Biochemist: A tryptophan sits on one strand of this site, just past a run of charged residues. The target is a Gfo/Idh/MocA-like oxidoreductase C-terminal domain-containing protein from Lightbulbvirus, possibly just one domain of it, and the binder is an antibody Fv.

Target: MIRLNKYYTISSDKNNWILNYEKERFDEVKGKTITSKDEWFFSKLEDALKNFINASIKDVEKGQTILDAINSAHETIKNVKWDK

Starting Fv: VH: EVQLVESGGGLVQPGGSLRLSCAASGFNLYYYQIHWVRQAPGKGLEWVAYIFPEVGMISYADSVKGRFTISADTSKNTAYLQMNSLRAEDTAVYYCARVTTEDVSIKALDYWGQGTLVTVSS VL: DIQMTQSPSSLSASVGDRVTITCRASQSVSSYLAWYQQKPGKAPKLLIYSASSLQSGVPSRFSGSGSGTDFTLTISSLQPEDFATYYCQQSLSYPRTFGQGTKVEIK

Backbone model:
């Protein structure tokens, strides 16, 4: 399992690369903190990373350009420690 | 109470456009996946598209890619399916349905709307 | 794309019968397999998720089994309200895909 950032990791199984998402949130309907989770399965690592980049662009912060968000996501991938 | 209500179906000519709505209540649509599934008359179920607003993930079936656009307006707690360049084979009842993100082992459509009929005919 | 094949396409059964429906995936979907029931003019209803987990409010006569490529839905004692069409769905990868359906009719 390789950590991309606070919310995203990449893992693999025999046939797939898996982009994992996990974030705590307060559920106003249930009145409690829950963990929002998901997994996306890809046959190619390239596709998992493309989807991570697209998700990171959606989280553009106030005062940040889309270009800055793209560059930040690319730097995250570049700095990943690939330990097998 | 969790509910999904579809609207916007109707009769349209080939090449026309329709926009379907999926109004959600009893949960915050931002944190859940919304899927569209269609069923042609007398036929089985066909998955069409999904959106996960929290992370901006979207995917389409090949049969609709480039013609349909899924979106969500979280301020209205509503998802949309914009259908362009409609063909006769798009004639179906269109359902919206939800997937929880609380348990990744549950990737099943736990709540469905009643469906809205789209008819594409000359 | 992962193709899902159901068997049989239809069956006739009597109230009280044990009914078994199978679903085969063209490649492993692990346990990411759901079963739905649909009655005419109604939306599908989730019965089983994760291959074998029973959805809340679904009668215990419904059960699911299998993993990988071969899955089974079993109705242990068929009731009048169980006459419907049943669909399996894989939820491992996109596009999500359904089996072609199995219609269960009253004999």
């Amino acid at each position: 399992m390789i950590r991309l950032n606070k919310y995203y990791t990449i893992s693999s199984d025999k046939n797939n690369w898996i982009l994992n998402y996990e974030k705590e949130r307060f559920d106003e309907v249930k009145g409690k903190t829950i963990t929002s989770k998901d997994e996306w399965f890809f046959s190619k690592l390239e596709d998992a990373l493309k989807n991570f980049i697209n998700a990171s662009i959606k989280d553009v912060e106030k005062g940040q350009t889309i270009l800055d968000a793209i560059n930040s996501a690319h730097e995250t991938i570049k700095n990943v420690k690939w330990d097998k | 109470e969790v509910q999904l209500v579809e609207s916007g179906g109707g009769l349209v000519q080939p090449g026309g456009s329709l926009r379907l709505s999926c109004a959600a209540s009893g949960f915050n649509l931002y944190y859940y996946q919304i899927h569209w599934v269609r069923q042609a008359p007398g036929k089985g179920l066909e998955w069409v598209a999904y959106i996960f607003p929290e992370v901006g993930m979207i995917s389409y079936a090949d049969s609709v890619k480039g013609r349909f656009t899924i979106s969500a307006d979280t301020s209205k707690n509503t998802a949309y399916l914009q259908m362009n360049s409609l063909r006769a084979e798009d004639t179906a009842v269109y359902y919206c349905a939800r997937v929880t993100t609380e348990d990744v082992s549950i990737k099943a459509l736990d709540y469905w709307g009643q469906g809205t009929l789209v008819t594409v005919s000359s | 794309d992962i193709q899902m094949t159901q068997s049989p396409s239809s069956l006739s059964a009597s109230v009280g019968d044990r009914v078994t429906i199978t679903c085969r995936a063209s490649q492993s979907v692990s346990s990411y397999l759901a079963w739905y029931q649909q009655k005419p003019g109604k939306a599908p209803k989730l019965l089983i998720y994760s291959a074998s987990s029973l959805q809340s409010g679904v009668p215990s006569r419904f059960s699911g089994s299998g993993s990988g490529t071969d899955f089974t839905l079993t109705i242990s004692s068929l009731q009048p309200e169980d006459f419907a069409t049943y669909y399996c769905q894989q939820s491992l990868s996109y596009p999500r895909t359904f089996g072609q359906g199995t219609k269960v009719e009253i004999k």

Structural biologist: All structures and outcomes here are computed, not measured, and real binding may differ. Numbering is sequential along each chain, and residues without VH or VL are the target's.

Biochemist: VL Y32 hydrogen-bonds to E39 and rests against F41. What does Y to R at position 32 do?

Structural biologist: Predicted binding is unchanged. The arginine forms a salt bridge with E39 but gives up F41, probably an even trade.

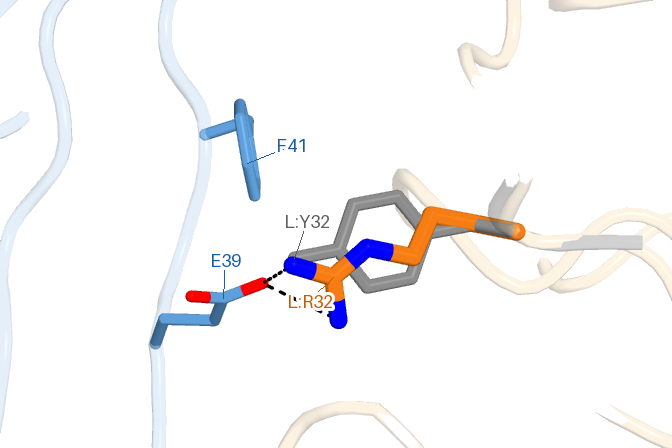
Y to R at VL position 32 beside E39 and F41, with the old side chain gray, the new orange and the target blue. Each close-up shows one of several predicted models, with close polar atoms joined by dashes; some don't hold up in repeat predictions, and the text doesn't count them.

Biochemist: VH Y31 lies against R25, and VH V104 against K37, D38 and E39. What about Y to Q at position 31 and V to Q at position 104?

Structural biologist: The design ranks about level. VH Q31 still meets R25, and VH Q104 hydrogen-bonds to E22 and K37, but VH T101 loses its backbone bond to K37. Gains and losses seem to cancel.

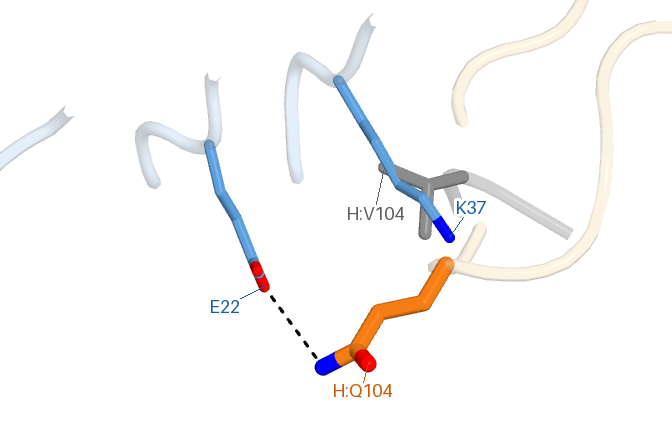
V to Q at VH position 104 near E22 and K37, with the old binder laid onto the new pose.

Biochemist: VH Y50 hydrogen-bonds to W40, and VH E54 to Y21 and S36. Suppose we make Y to H at position 50 and E to I at position 54?

Structural biologist: Predicted binding is sharply reduced. The Fv has no reliable placement, so its new contacts are unknown, and either substitution could be responsible.

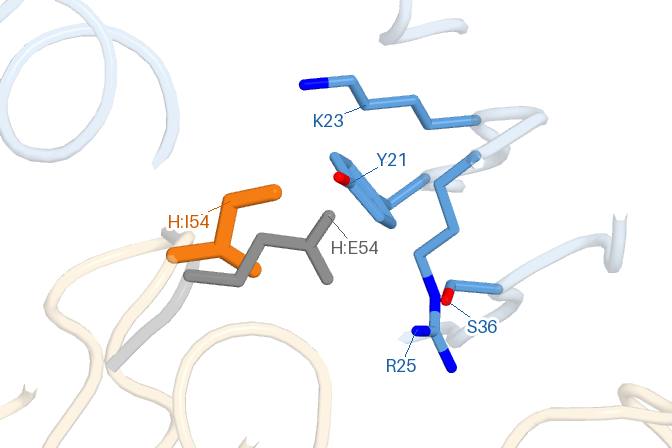
E to I at VH position 54, with Y21, R25 and S36.

Biochemist: And at those same VH sites, Y to R at position 50 with E to L at position 54?

Structural biologist: That ranks lower, with an uncertain pose. Leucine cannot make the glutamate's hydrogen bonds, though the arginine may also contribute.

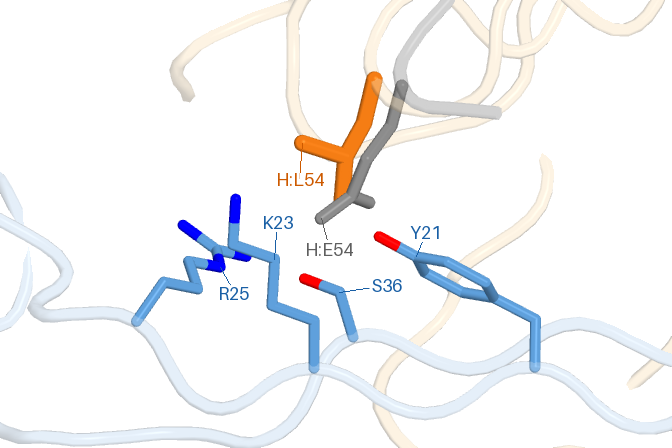
E to L at VH position 54, with Y21, R25 and S36.

Biochemist: VH F52 contacts D38, and VL L92 contacts F41. How do F to P at position 52 and L to P at position 92 fare?

Structural biologist: They are predicted to impair binding, and the pose is unresolved. Proline may distort either loop while offering less packing surface.

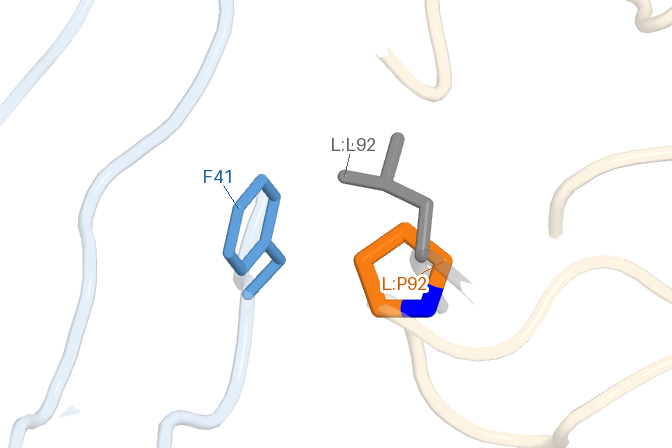
L to P at VL position 92, beside F41.

Biochemist: VH K107 makes a salt bridge with D38 and bonds to the E39 backbone. What about K to F at position 107, with L to P at VL position 92?

Structural biologist: Predicted binding is reduced, without a dependable pose. Removing a positive charge beside acidic residues could hurt, but so could the proline.

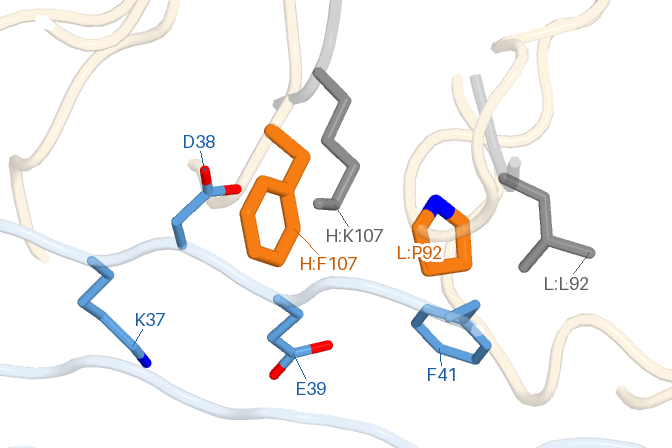
K to F at VH position 107 and L to P at VL position 92, with D38, E39 and F41.

Biochemist: Take E to V at VH position 54 with K to I at VH position 107, replacing the partners of Y21, S36 and D38.

Structural biologist: The design ranks far lower and has no settled position. Both substitutions put hydrocarbon where charged groups made polar contacts, a plausible cause.

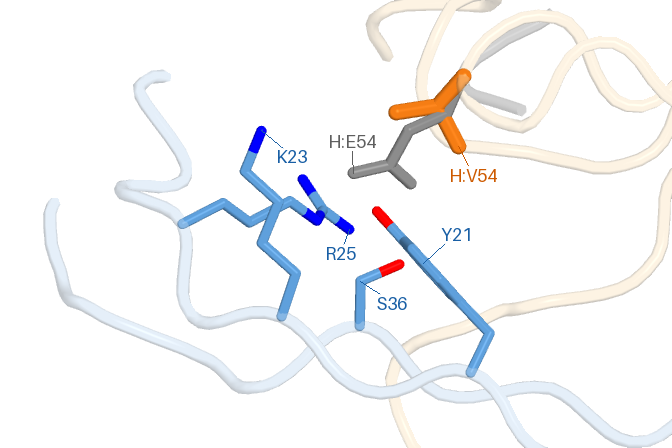
E to V at VH position 54 near Y21 and S36, with the variant laid onto the earlier pose.

Biochemist: What does E to M at VH position 54, facing Y21 and S36, do alone?

Structural biologist: It is predicted to impair binding. The pose is unclear, but this isolates the position: methionine has similar reach, so the missing carboxylate probably matters.

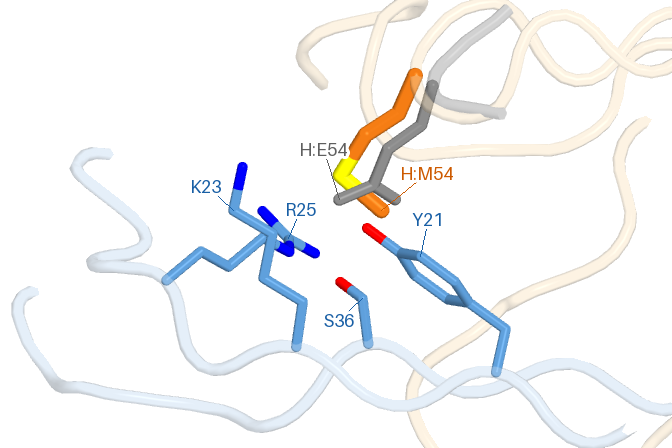
E to M at VH position 54, with Y21, R25 and S36.

Biochemist: VH V55 nestles against Y21 and W40, while VL Y94 grazes W40. How about V to W at position 55 and Y to L at position 94?

Structural biologist: Predicted binding is greatly reduced, with no trustworthy pose. Tryptophan may crowd the target's aromatics, although the VL substitution cannot be excluded.

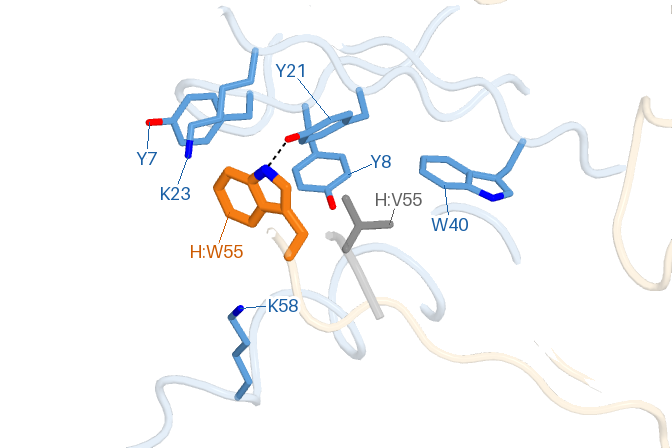
V to W at VH position 55, with Y21, W40 and K58.

Biochemist: VH G26 only brushes V29. What happens with G to Y at position 26?

Structural biologist: Predicted binding is essentially unchanged. Tyrosine also just skims V29, suggesting a peripheral position.

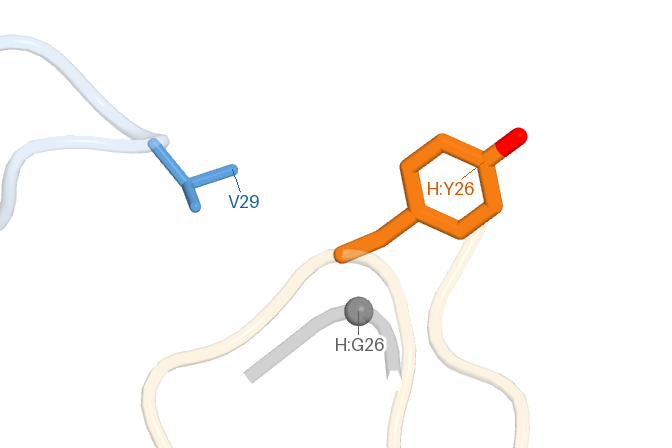
G to Y at VH position 26, near V29.

Biochemist: Then G to A at that VH position 26, with E to L at VH position 54, the partner of Y21 and S36?

Structural biologist: It ranks lower, with a doubtful pose. Given the methionine result, I suspect the lost glutamate.

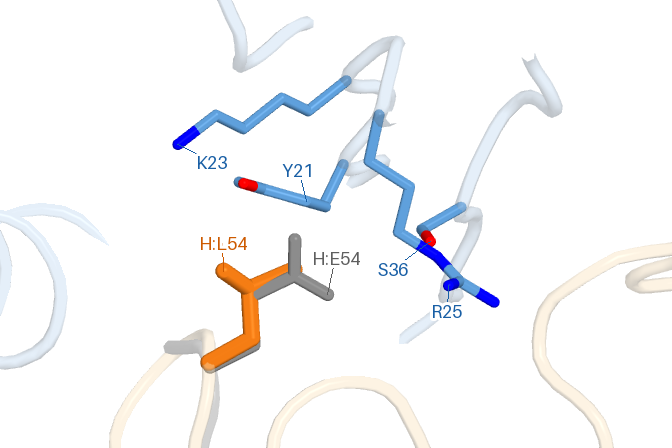
E to L at VH position 54, with Y21, R25 and S36.

Biochemist: VH M57 sits against W40 and N51. What about M to Y at position 57, with G to M at VH position 26, near V29?

Structural biologist: Predicted binding is reduced, and the placement is uncertain. A rigid ring may fit less well than flexible methionine, but the substitutions aren't separated.

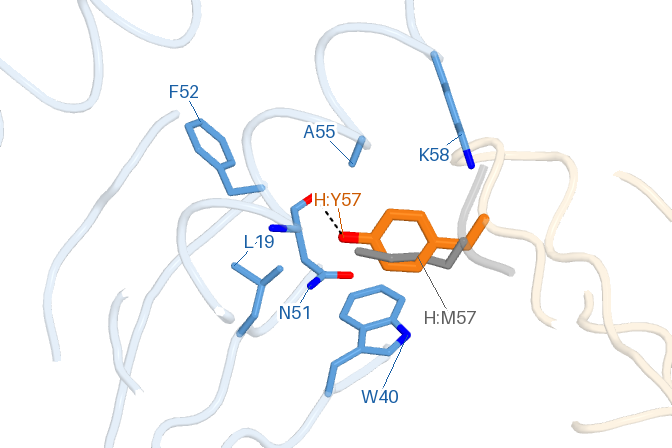
M to Y at VH position 57, with W40, N51 and K58.

Biochemist: Next in VH are G to R at position 26, near V29, and Y to E at position 31, against R25.

Structural biologist: These are predicted to impair binding. Glutamate near R25 looks attractive, but with no firm pose, contacts cannot explain the result. The starting Fv remains the current lead.

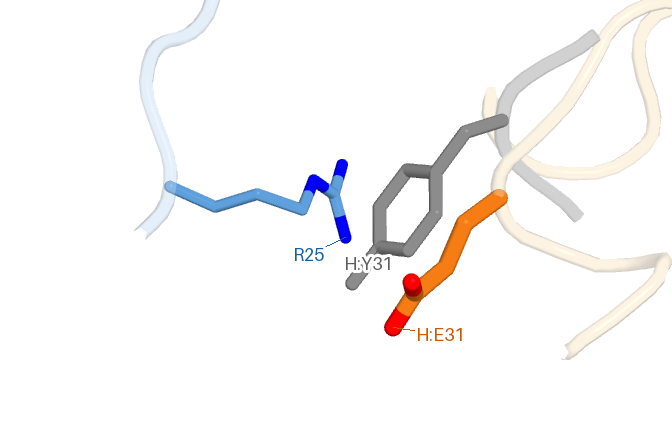
Y to E at VH position 31, beside R25.

Biochemist: VH Y30 has no lasting target contact, and VH Y31 leans on R25. What about Y to E at position 30 and Y to V at position 31?

Structural biologist: Predicted binding is improved, making this the current lead. VH E30 forms a salt bridge with R25, as VH E54 now does, and VH V31 touches R25 and I34. Surrounding the arginine with acids and hydrocarbon probably helps, though neither substitution can take sole credit.

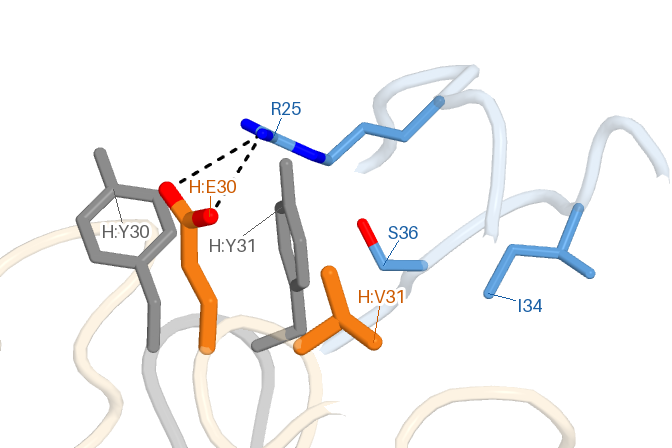
Y to E at VH position 30 and Y to V at VH position 31, with R25, I34 and S36.

Biochemist: On that lead, VH Q33 hydrogen-bonds to D38, and VH E54 engages Y21, S36 and R25. Consider Q to N at position 33 and E to D at position 54.

Structural biologist: The design ranks higher and becomes the current lead. VH N33 keeps D38, VH D54 keeps Y21 and R25, and S36 now bonds to VH T101 instead. Shorter side chains with the same chemistry may fit more snugly, though their separate effects are unknown.

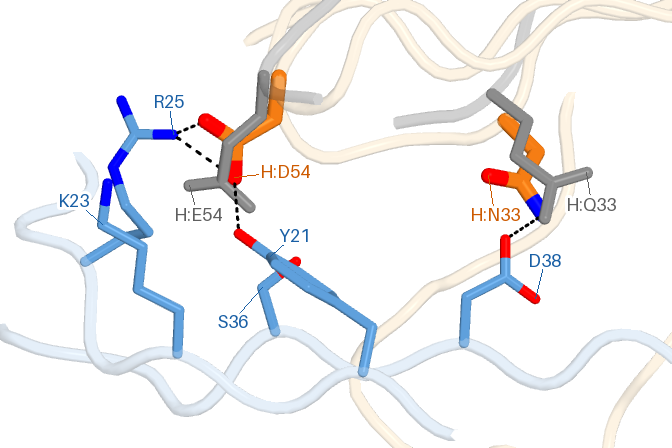
Q to N at VH position 33 and E to D at VH position 54, with Y21, R25, S36 and D38.

Biochemist: VH N33 bonds to D38, and the VH G56 backbone to K58. What about N to R at position 33 and G to Y at position 56?

Structural biologist: Predicted binding is sharply reduced. VH R33 makes a salt bridge with D38 and bonds to the K37 backbone, VH Y56 lies against K58, and VH T101 loses S36. Those contacts hardly explain so large a drop; added bulk or losing the glycine might strain the loops.

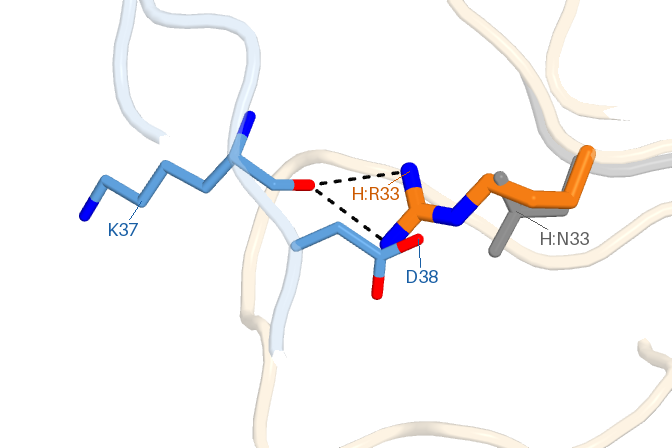
N to R at VH position 33, with K37 and D38.

Biochemist: VH V31 touches R25 and I34 in the current lead. And V to L at position 31?

Structural biologist: It is predicted to improve binding and is carried forward. Leucine contacts R25 and D27 instead of R25 and I34, while VH D54 loses its Y21 hydrogen bond. The longer side chain may cover that strand better.

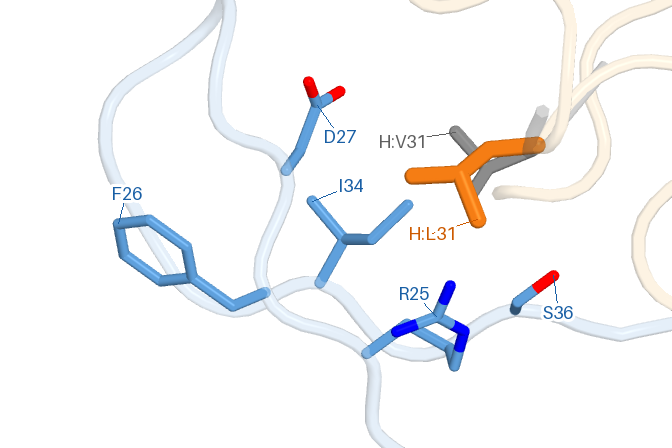
V to L at VH position 31, with R25, D27 and I34.

Biochemist: VH F27 grazes V29, and VH F52 now contacts Y21, D38 and W40. What of F to K at position 27 and F to H at position 52?

Structural biologist: That ranks lower. VH K27 only skims E28 and V29, VH H52 keeps D38 and W40 but loses Y21, and VL Y32 loses its E39 bond. Poorer aromatic packing may contribute, though the lysine could too.

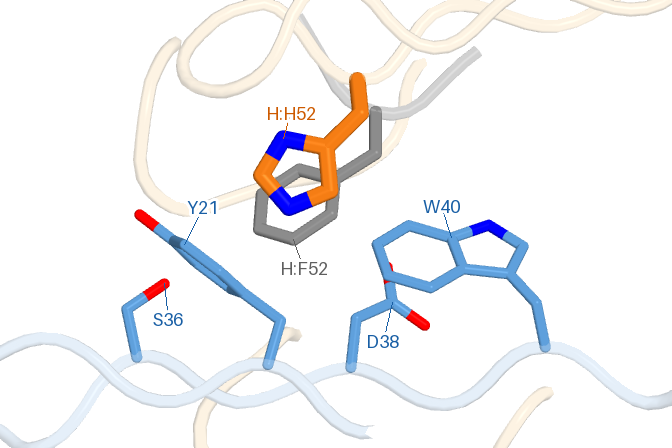
F to H at VH position 52, with Y21, D38 and W40.

Biochemist: Which design is best overall?

Structural biologist: The one carrying VH E30, L31, N33 and D54. It ranks far higher than the start, with a moderately confident predicted interface.

Final Fv: VH: EVQLVESGGGLVQPGGSLRLSCAASGFNLELYNIHWVRQAPGKGLEWVAYIFPDVGMISYADSVKGRFTISADTSKNTAYLQMNSLRAEDTAVYYCARVTTEDVSIKALDYWGQGTLVTVSS VL: DIQMTQSPSSLSASVGDRVTITCRASQSVSSYLAWYQQKPGKAPKLLIYSASSLQSGVPSRFSGSGSGTDFTLTISSLQPEDFATYYCQQSLSYPRTFGQGTKVEIK

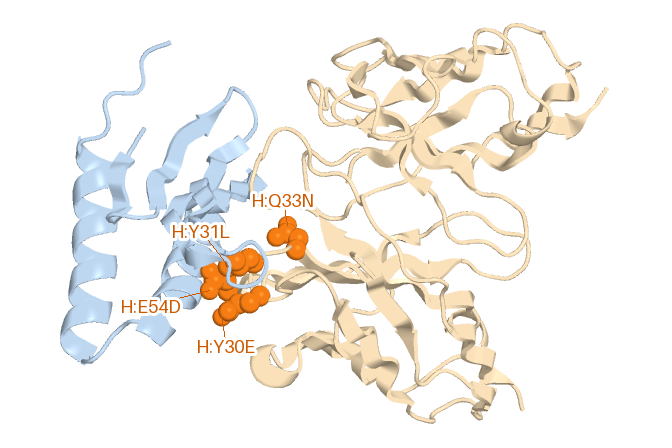
The whole final complex, with the target pale blue, the binder pale orange and the changed side chains as orange spheres.

Biochemist: So what does this target want from a binder?

Structural biologist: The predictions favor acids at VH positions 30 and 54 around R25, leucine beside it at VH 31, and a small amide at VH 33 for D38. They keep VH Y50, F52, V55 and M57, with VL Y94, around Y21 and W40. VH T101, E102 and V104 hold K30 and the strand from I34 to E39, while VL Y32 and L92 meet E39 and F41.

The clearest thing to avoid is a hydrophobic residue at VH 54. Prolines at contact positions and extra bulk at VH 33 or 55 to 57 also look unfavorable, though that evidence comes only from paired substitutions.